Mutating a nanobody against phosphopantetheine adenylyltransferase

The target is phosphopantetheine adenylyltransferase from Chloroflexus aurantiacus.

Target sequence: MRIAIYPGSFDPVTYAHLDIARRATRIFDRVIMAVFDRPQKRLLFSTAERLQLLQAVTADLVNVEATSYEMLTVEFARQVGACAIVRGLRAGSDFEAEFQMAQVNQTIDPNIEVVVLMAGRQFAHISSTAVREMASLGRDPVEFTPPVVVAALREKFAQRG

Starting nanobody, numbered sequentially like the target: EVQLVESGGGLVQAGGFLRLSCELRGSTDFSGKYAWFRQAPGKEREFVAGMNVGTGYNEFVKGRFTISRDNAKSTVYLQMSSLKPEDTAIYFCARLGPIRRASGGPFNDYWGRGTQVTVSS

Here is the predicted structure of the unmutated complex.
């Protein structure tokens, strides 16, 4: 059984993330979307909220599972028996960052492959940052993320003012 | 004790059909994700089809297999048609659980013992 992890902040999850997860299921038998549980960045959603949203939007992807982790990504991959770490690539600027991260991961554990998947053209412009910015300015990002996530964004920004 | 019991395997000619069944025994809770995996000799176990809210299929199925469930019988089915010799494998039913965080293997799954499907040319 070939298992891959797809780590990320998912703050929030977007159609680009879901495209990458779906593409990964064409290669791997099970895919784990893994929310990094560490408060090092200014995140809009808590770990619990991000995990709950991931679970909701992947319910129809039967061989996709959502969880959280708080260790080195390659250590988590080893812990769950994954053979690969999946990352998404949207633009050329992502390539150098992903390349450097893959080299670091291979140094830590050369038995865990990093597999970079290209987002479909229709998703290349979609990012969590764009989603958060649209919602903060009062525009529902309905083209960028599923309805349950749009509702969560609306609620989050209504609370802030 | 929770058990998954597969049946319906056997020998069939290429182009034929089979219906595999997977009955949940030892529990009244039939909720959750159910899937079929297969393992051919000398190969890794691979995902075939699964269901929860929706259904998902491996690309090699190409519309030949259909997963379904009967909640009244606590049973999951795999209807296989247009069978090919390459489909020869042991077919396992699983209830897919969450990732195990503390001990044991990577997932908290329940697995059946499997049922043999052999497709002759």
């Amino acid at each position: 059984m070939r298992i891959a992890i797809y780590p990320g902040s998912f703050d929030p999850v977007t159609y680009a993330h879901l495209d990458i997860a779906r593409r990964a299921t064409r290669i791997f038998d099970r895919v784990i979307m893994a929310v990094f549980d560490r408060p090092q960045k200014r995140l809009l959603f808590s770990t619990a909220e991000r995990l709950q949203l991931l679970q909701a939007v992947t319910a129809d992807l039967v061989n996709v599972e959502a969880t959280s982790y708080e260790m080195l990504t390659v250590e988590f991959a080893r812990q769950v028996g994954a053979c690969a770490i999946v990352r998404g690539l949207r633009a050329g600027s992502d390539f150098e960052a992903e390349f450097q991260m893959a080299q670091v991961n291979q140094t830590i554990d050369p038995n865990i492959e990093v597999v970079v998947l290209m987002a479909g053209r229709q998703f290349a412009h979609i990012s969590s940052t764009a989603v958060r910015e649209m919602a903060s300015l009062g525009r529902d990002p309905v083209e960028f993320t599923p309805p349950v996530v749009v509702a969560a964004l609306r609620e989050k920004f209504a609370q802030r003012g | 004790e929770v058990q998954l019991v597969e049946s319906g395997g056997g020998l069939v000619q290429a182009g034929g059909f089979l219906r595999l069944s997977c009955e949940l025994r030892g529990s009244t809770d039939f909720s959750g994700k159910y899937a079929w995996f297969r393992q051919a000799p000398g190969k890794e176990r691979e995902f075939v089809a699964g269901m929860n809210v929706g259904t998902g299929y491996n690309e090699f199925v190409k519309g030949r297999f259909t997963i379904s469930r009967d909640n009244a019988k606590s049973t999951v089915y795999l209807q296989m048609s247009s069978l090919k010799p390459e489909d020869t494998a042991i077919y396992f039913c699983a209830r897919l659980g969450p990732i195990r965080r503390a001990s044991g293997g990577p997932f908290n799954d329940y697995w059946g013992r499997g049922t043999q499907v052999t497709v002759s040319s």

All structures and binding effects described here come from prediction rather than measurement.

1. What does p.Gly50Pro do in the nanobody's CDR2? The modelled interface deteriorates sharply, and the starting design remains the current lead. Gly50 only grazes Val62 in a target loop, and the proline variant cannot be placed reliably. So light a contact hardly explains the loss; proline's rigid ring may instead distort the binder's backbone.

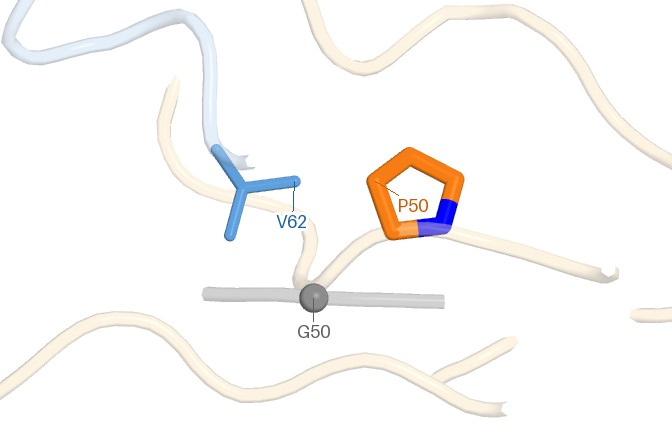
Close-up of p.Gly50Pro by target Val62, with the old residue gray, the new one orange and target residues blue. Here and below, any dashes link polar atoms that lie close in one sampled model; some don't hold up in repeat predictions, and the text doesn't count them.

2. How do p.Leu96Arg and p.Arg101Leu fare together in CDR3? The variant is predicted to bind far more weakly and is dropped. Leu96 rests against target Arg30, while Arg101 hydrogen-bonds to target Thr67 and the Ser68 backbone. No dependable complex emerges after the swap. Placing a positive charge beside Arg30 could be responsible, as could removing the hydrogen-bonding side chain.

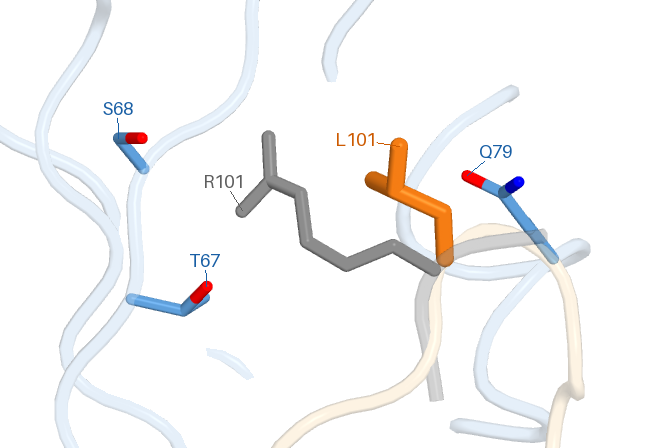
The p.Arg101Leu mutation, laid onto the earlier design's pose, with target Thr67, Ser68 and Gln79.

3. What follows from p.Lys33Ile in CDR1 with p.Phe107Asp in CDR3? The modelled interface deteriorates greatly, so neither is kept. Lys33 forms a salt bridge with target Glu65 and a hydrogen bond to the Val64 backbone. Phe107 lies on the target's strand residues Ile3, Arg30 and Ile32. The variant's position is uncertain, but isoleucine cannot supply lysine's polar bonds, and aspartate probably suits the largely greasy strand patch poorly.

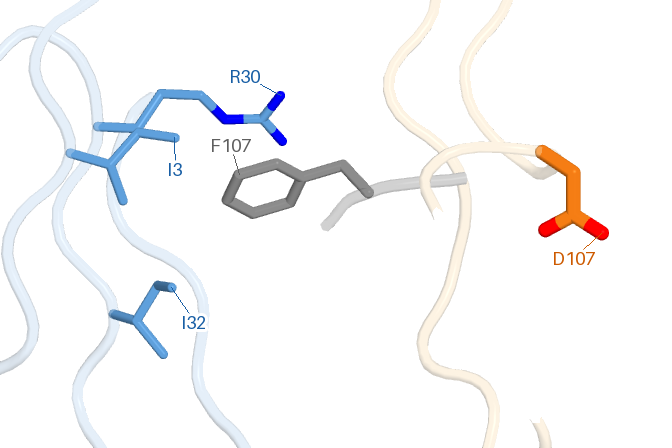
The p.Phe107Asp mutation, laid onto the earlier design's pose, with target Ile3, Arg30 and Ile32.

4. What happens when p.Gly56Val in CDR2 accompanies p.Leu96Ile in CDR3? Predicted binding is much weaker, and the current lead stands. Gly56 brushes target Val62 and Leu96 leans on target Arg30, whereas the variant has no trustworthy placement. Both new side chains branch next to the backbone, which can restrict a loop's shape, but this step cannot separate their effects.

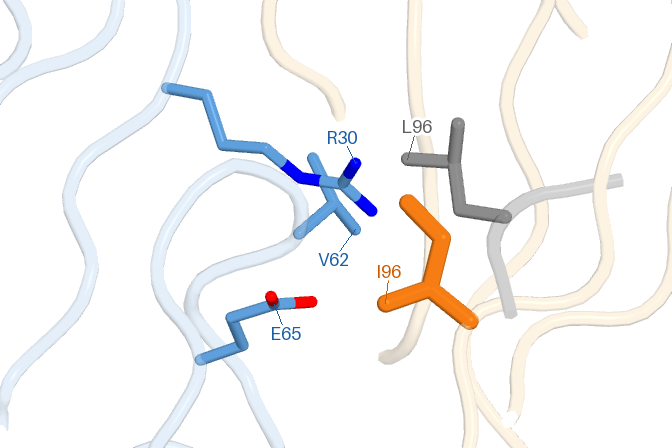
The p.Leu96Ile mutation with target Arg30, Val62 and Glu65.

5. Where do p.Val53Phe in CDR2 and p.Arg100Ile in CDR3 take the design? It is predicted to bind much more weakly, and both are discarded. Val53 just reaches Ala59 in a target helix, and Arg100 has no consistent partner on the target. The variant's binding position is unresolved, and those sparse contacts do not explain why.

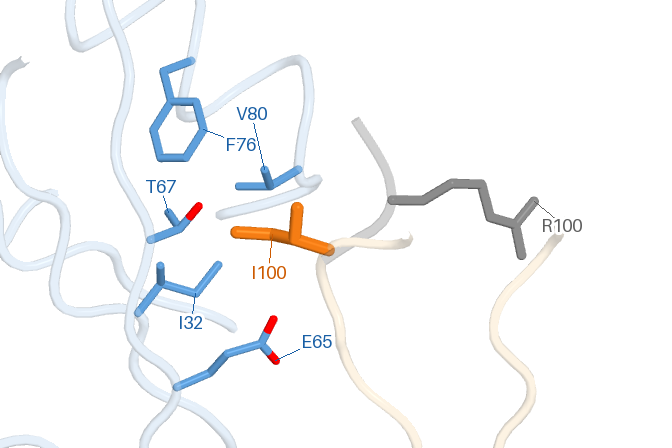
The p.Arg100Ile mutation with target Ile32, Glu65, Thr67, Phe76 and Val80.

6. What if p.Gly56Val is paired with p.Pro106Lys in CDR3? The modelled interface improves, and this variant becomes the current lead. Val56 nestles against the target's loop residues Leu61 and Val62, a plausible hydrophobic gain over glycine. Lys106 gives up proline's contact with target Val80 and finds no steady replacement. Elsewhere, binder Lys33 now meets target Val62, and the binder's Gly104 backbone hydrogen-bonds to target Gln79. Neither mutation can take sole credit, though valine's acceptance here casts suspicion on p.Leu96Ile in step 4.

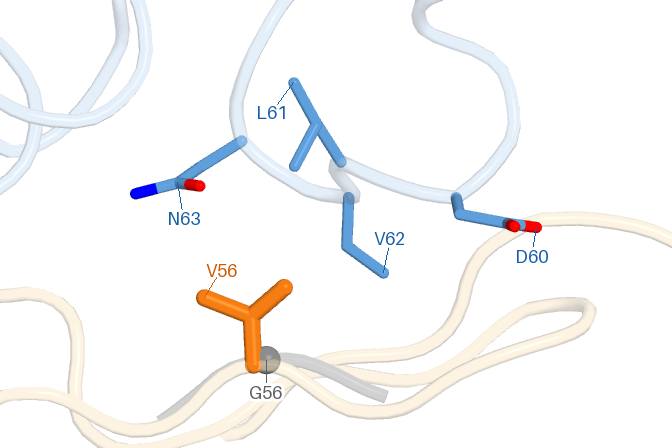
The p.Gly56Val mutation with target Asp60, Leu61, Val62 and Asn63.

7. How does CDR3 respond to p.Gly97Ser with p.Pro98Ile? The modelled interface deteriorates severely, leaving the current lead unchanged. Gly97 skims target Arg30 and Glu65, and Pro98 lightly touches the same glutamate. The variant cannot be positioned with confidence. With so little direct contact at stake, an altered loop shape is a possible cause.

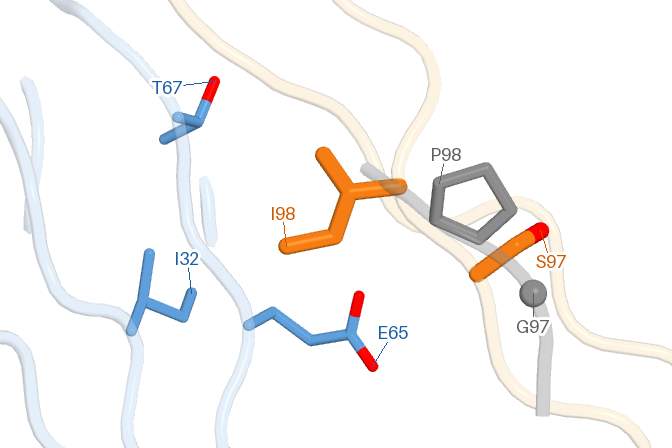
The p.Gly97Ser and p.Pro98Ile mutations with target Ile32, Glu65 and Thr67.

8. What does p.Val53Thr do alone in CDR2? The nanobody is predicted to bind more tightly, and the mutation joins the current lead. Before the change, Val53 only grazes Asp60 in the target loop; Thr53 hydrogen-bonds to it. Threonine is about the size of valine but trades a methyl for a hydroxyl, which likely gives the carboxylate a partner without demanding extra room.

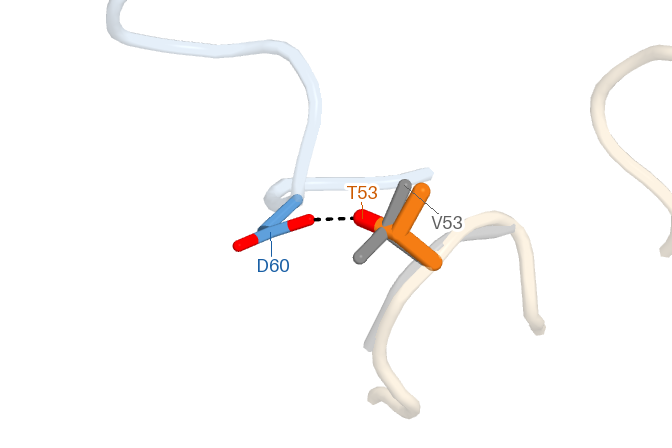
The p.Val53Thr mutation with target Asp60.

9. What comes of p.Gly50Phe in CDR2? Far weaker binding is predicted, so glycine stays. Its faint contact with target Val62 gives way to a complex that cannot be modelled reliably. Since proline and phenylalanine each fail alone here, the position may have little space for a side chain.

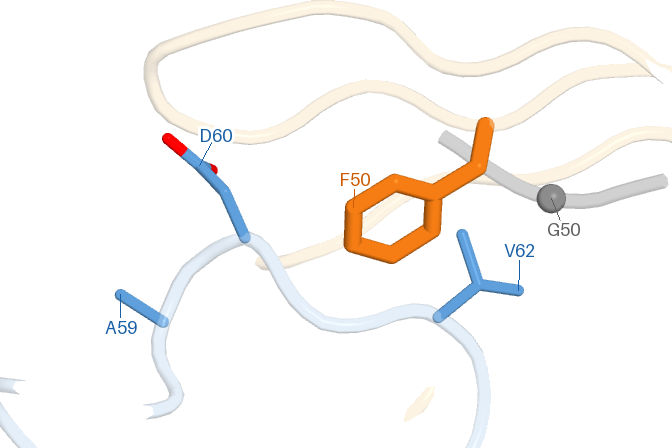
The p.Gly50Phe mutation with target Ala59, Asp60 and Val62.

10. How do p.Lys33His in CDR1 and p.Phe107Tyr in CDR3 compare with the current lead? The modelled interface deteriorates markedly, and the pair is set aside. Lys33 engages target Val62, Val64 and Glu65, while Phe107 covers target Ile3, Arg30, Ile32 and Glu65. No convincing arrangement is found for their replacements. Histidine is shorter than lysine and mostly uncharged, and tyrosine adds a hydroxyl that may be awkward to bury; either could matter.

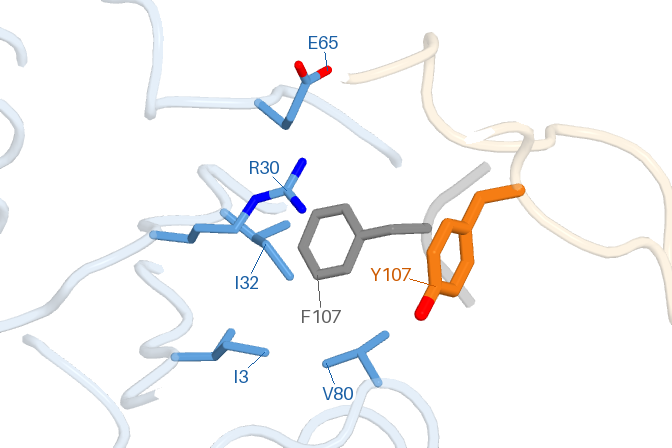
The p.Phe107Tyr mutation, laid onto the earlier design's pose, with target Ile3, Arg30, Ile32, Glu65 and Val80.

11. What about p.Asn52Ile in CDR2 with p.Phe107Ala in CDR3? This variant is predicted to bind far more weakly and is not retained. Asn52 hydrogen-bonds to the backbone of target Ala59, which an isoleucine side chain cannot do. Alanine, meanwhile, lacks the ring that covers the target's strands. The variant has no reliable placement, and either loss could account for that.

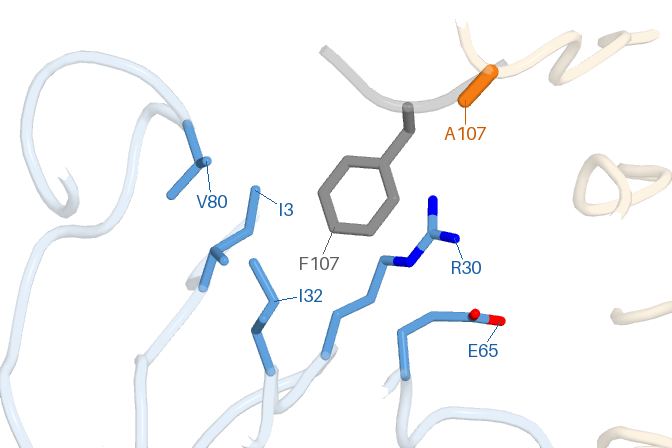
The p.Phe107Ala mutation, laid onto the earlier design's pose, with target Ile3, Arg30, Ile32, Glu65 and Val80.

12. What results from p.Gly54Lys in CDR2 plus p.Phe107Gln in CDR3? The modelled interface deteriorates greatly, and the current lead holds. Where Gly54 brushes target Asp60 and Val62, Lys54 lies against Asp60 and forms a salt bridge. Gln107 leaves the strand patch and hydrogen-bonds to the backbone of target Val80. Binder Lys33 loses its bonds to target Val64 and Glu65, and binder Phe37 shifts from target Met1 to Asp29. New links join binder Glu59 to target Arg26 and the binder's Gly97 backbone to target Arg30, but apparently cannot make up for the losses.

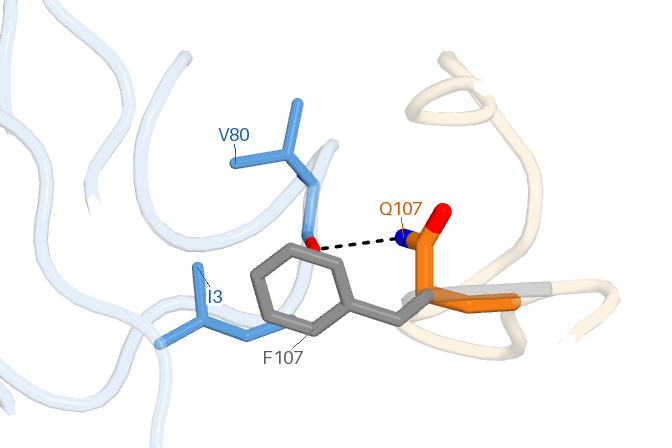
The p.Phe107Gln mutation, with the old binder laid onto the new pose, beside target Ile3 and Val80.

13. How does p.Gly97Tyr fare alone in CDR3? The design is predicted to bind much more weakly, and tyrosine is rejected. Glycine's light touch on target Arg30 and Glu65 becomes a backbone hydrogen bond to Arg30, and binder Ile99 gains packing and a backbone hydrogen bond with Glu65. However, binder Lys33 and Arg101 lose their salt bridges to target Glu65 and Glu70, respectively, and binder Glu44 loses its hydrogen bond to the target's Met1 backbone. The bulky ring may force a costly rearrangement.

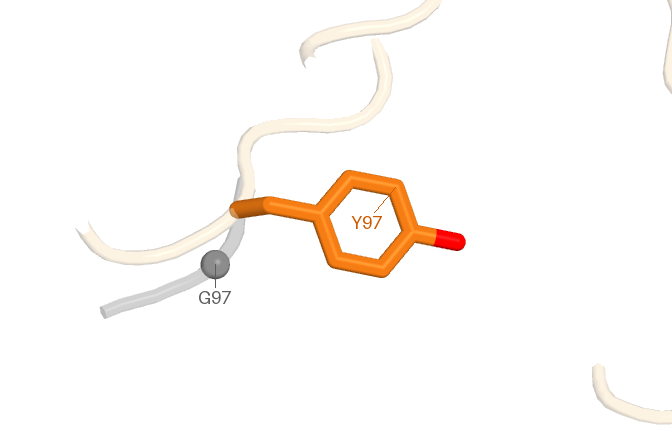
Close-up of the binder's p.Gly97Tyr mutation.

14. What is the effect of p.Gly54Asn in CDR2 with p.Gly97Gln in CDR3? The modelled interface improves, and both enter the current lead. Asn54 settles against target Asp60, which glycine only grazes, while Gln97 merely skims target Glu65. The binder also gains packing from Lys33, Ile99 and Lys106 onto target Ala59, Glu65 and Gln79, respectively. The credit cannot be divided, but position 97 evidently need not be glycine; flexible glutamine may fit where tyrosine does not.

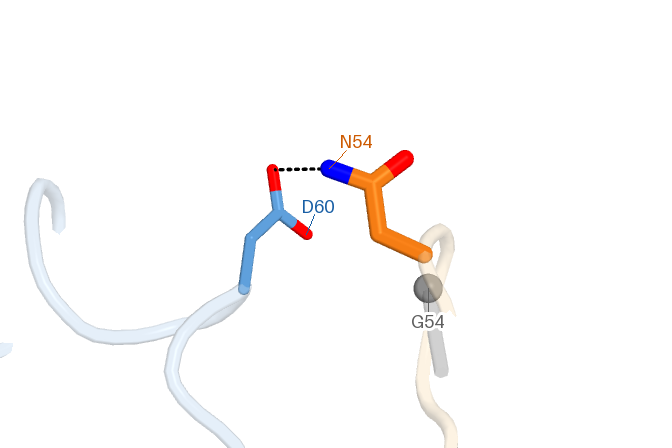
The p.Gly54Asn mutation with target Asp60.

15. What does p.Met51Lys change in CDR2? The variant is predicted to bind more weakly, so methionine is kept. Both residues make only glancing contact with target Val62, while binder Lys106 loses its packing against target Gln79. The local contacts offer no explanation, and the effect may be indirect.

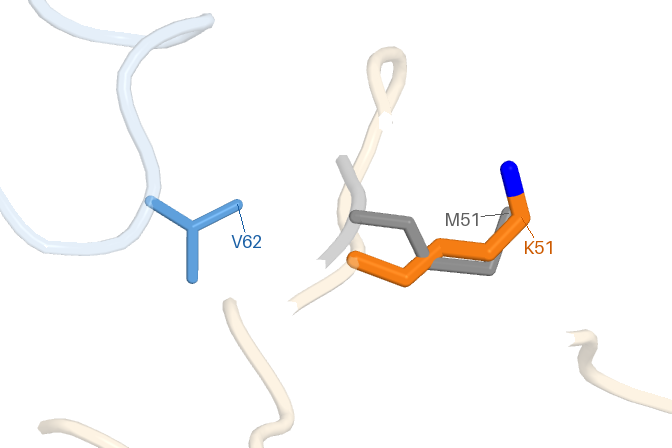
The p.Met51Lys mutation with target Val62.

The best design is the one from step 14, carrying p.Val53Thr, p.Gly54Asn, p.Gly56Val, p.Gly97Gln and p.Pro106Lys. It is predicted to bind far more tightly than the starting nanobody, through a confidently modelled interface.

Final sequence: EVQLVESGGGLVQAGGFLRLSCELRGSTDFSGKYAWFRQAPGKEREFVAGMNTNTVYNEFVKGRFTISRDNAKSTVYLQMSSLKPEDTAIYFCARLQPIRRASGGKFNDYWGRGTQVTVSS

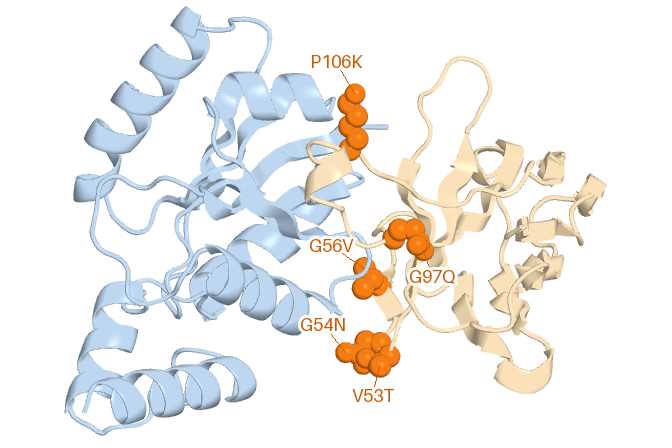
The whole final complex, with the target pale blue, the binder pale orange and side chains that differ from the start as orange spheres.

The predictions favor a binder that covers the target's strands with hydrophobic side chains: Phe107 on target Ile3, Arg30 and Ile32, with Leu96 and Ile99 alongside. Charged residues complement them, pairing binder Lys33 with target Glu65, binder Asp109 with target Arg30, and binder Arg101 with target Asp37 and Glu70. The framework aromatics Phe37 and Trp111 rest on target Met1, and Phe47 on target Asp29 and Asn63. Along the target's Ala59 to Val62 stretch, modest CDR2 side chains are favored: polar Asn52, Thr53 and Asn54, and hydrophobic Val56. Of the retained mutations, only p.Val53Thr shows its benefit in isolation.

The predictions argue against proline or phenylalanine at binder position 50, lysine at 51 and tyrosine at 97. They also favor leaving binder Lys33, Leu96 and Phe107 alone, since every variant replacing one fares far worse, although each of those carries a second mutation.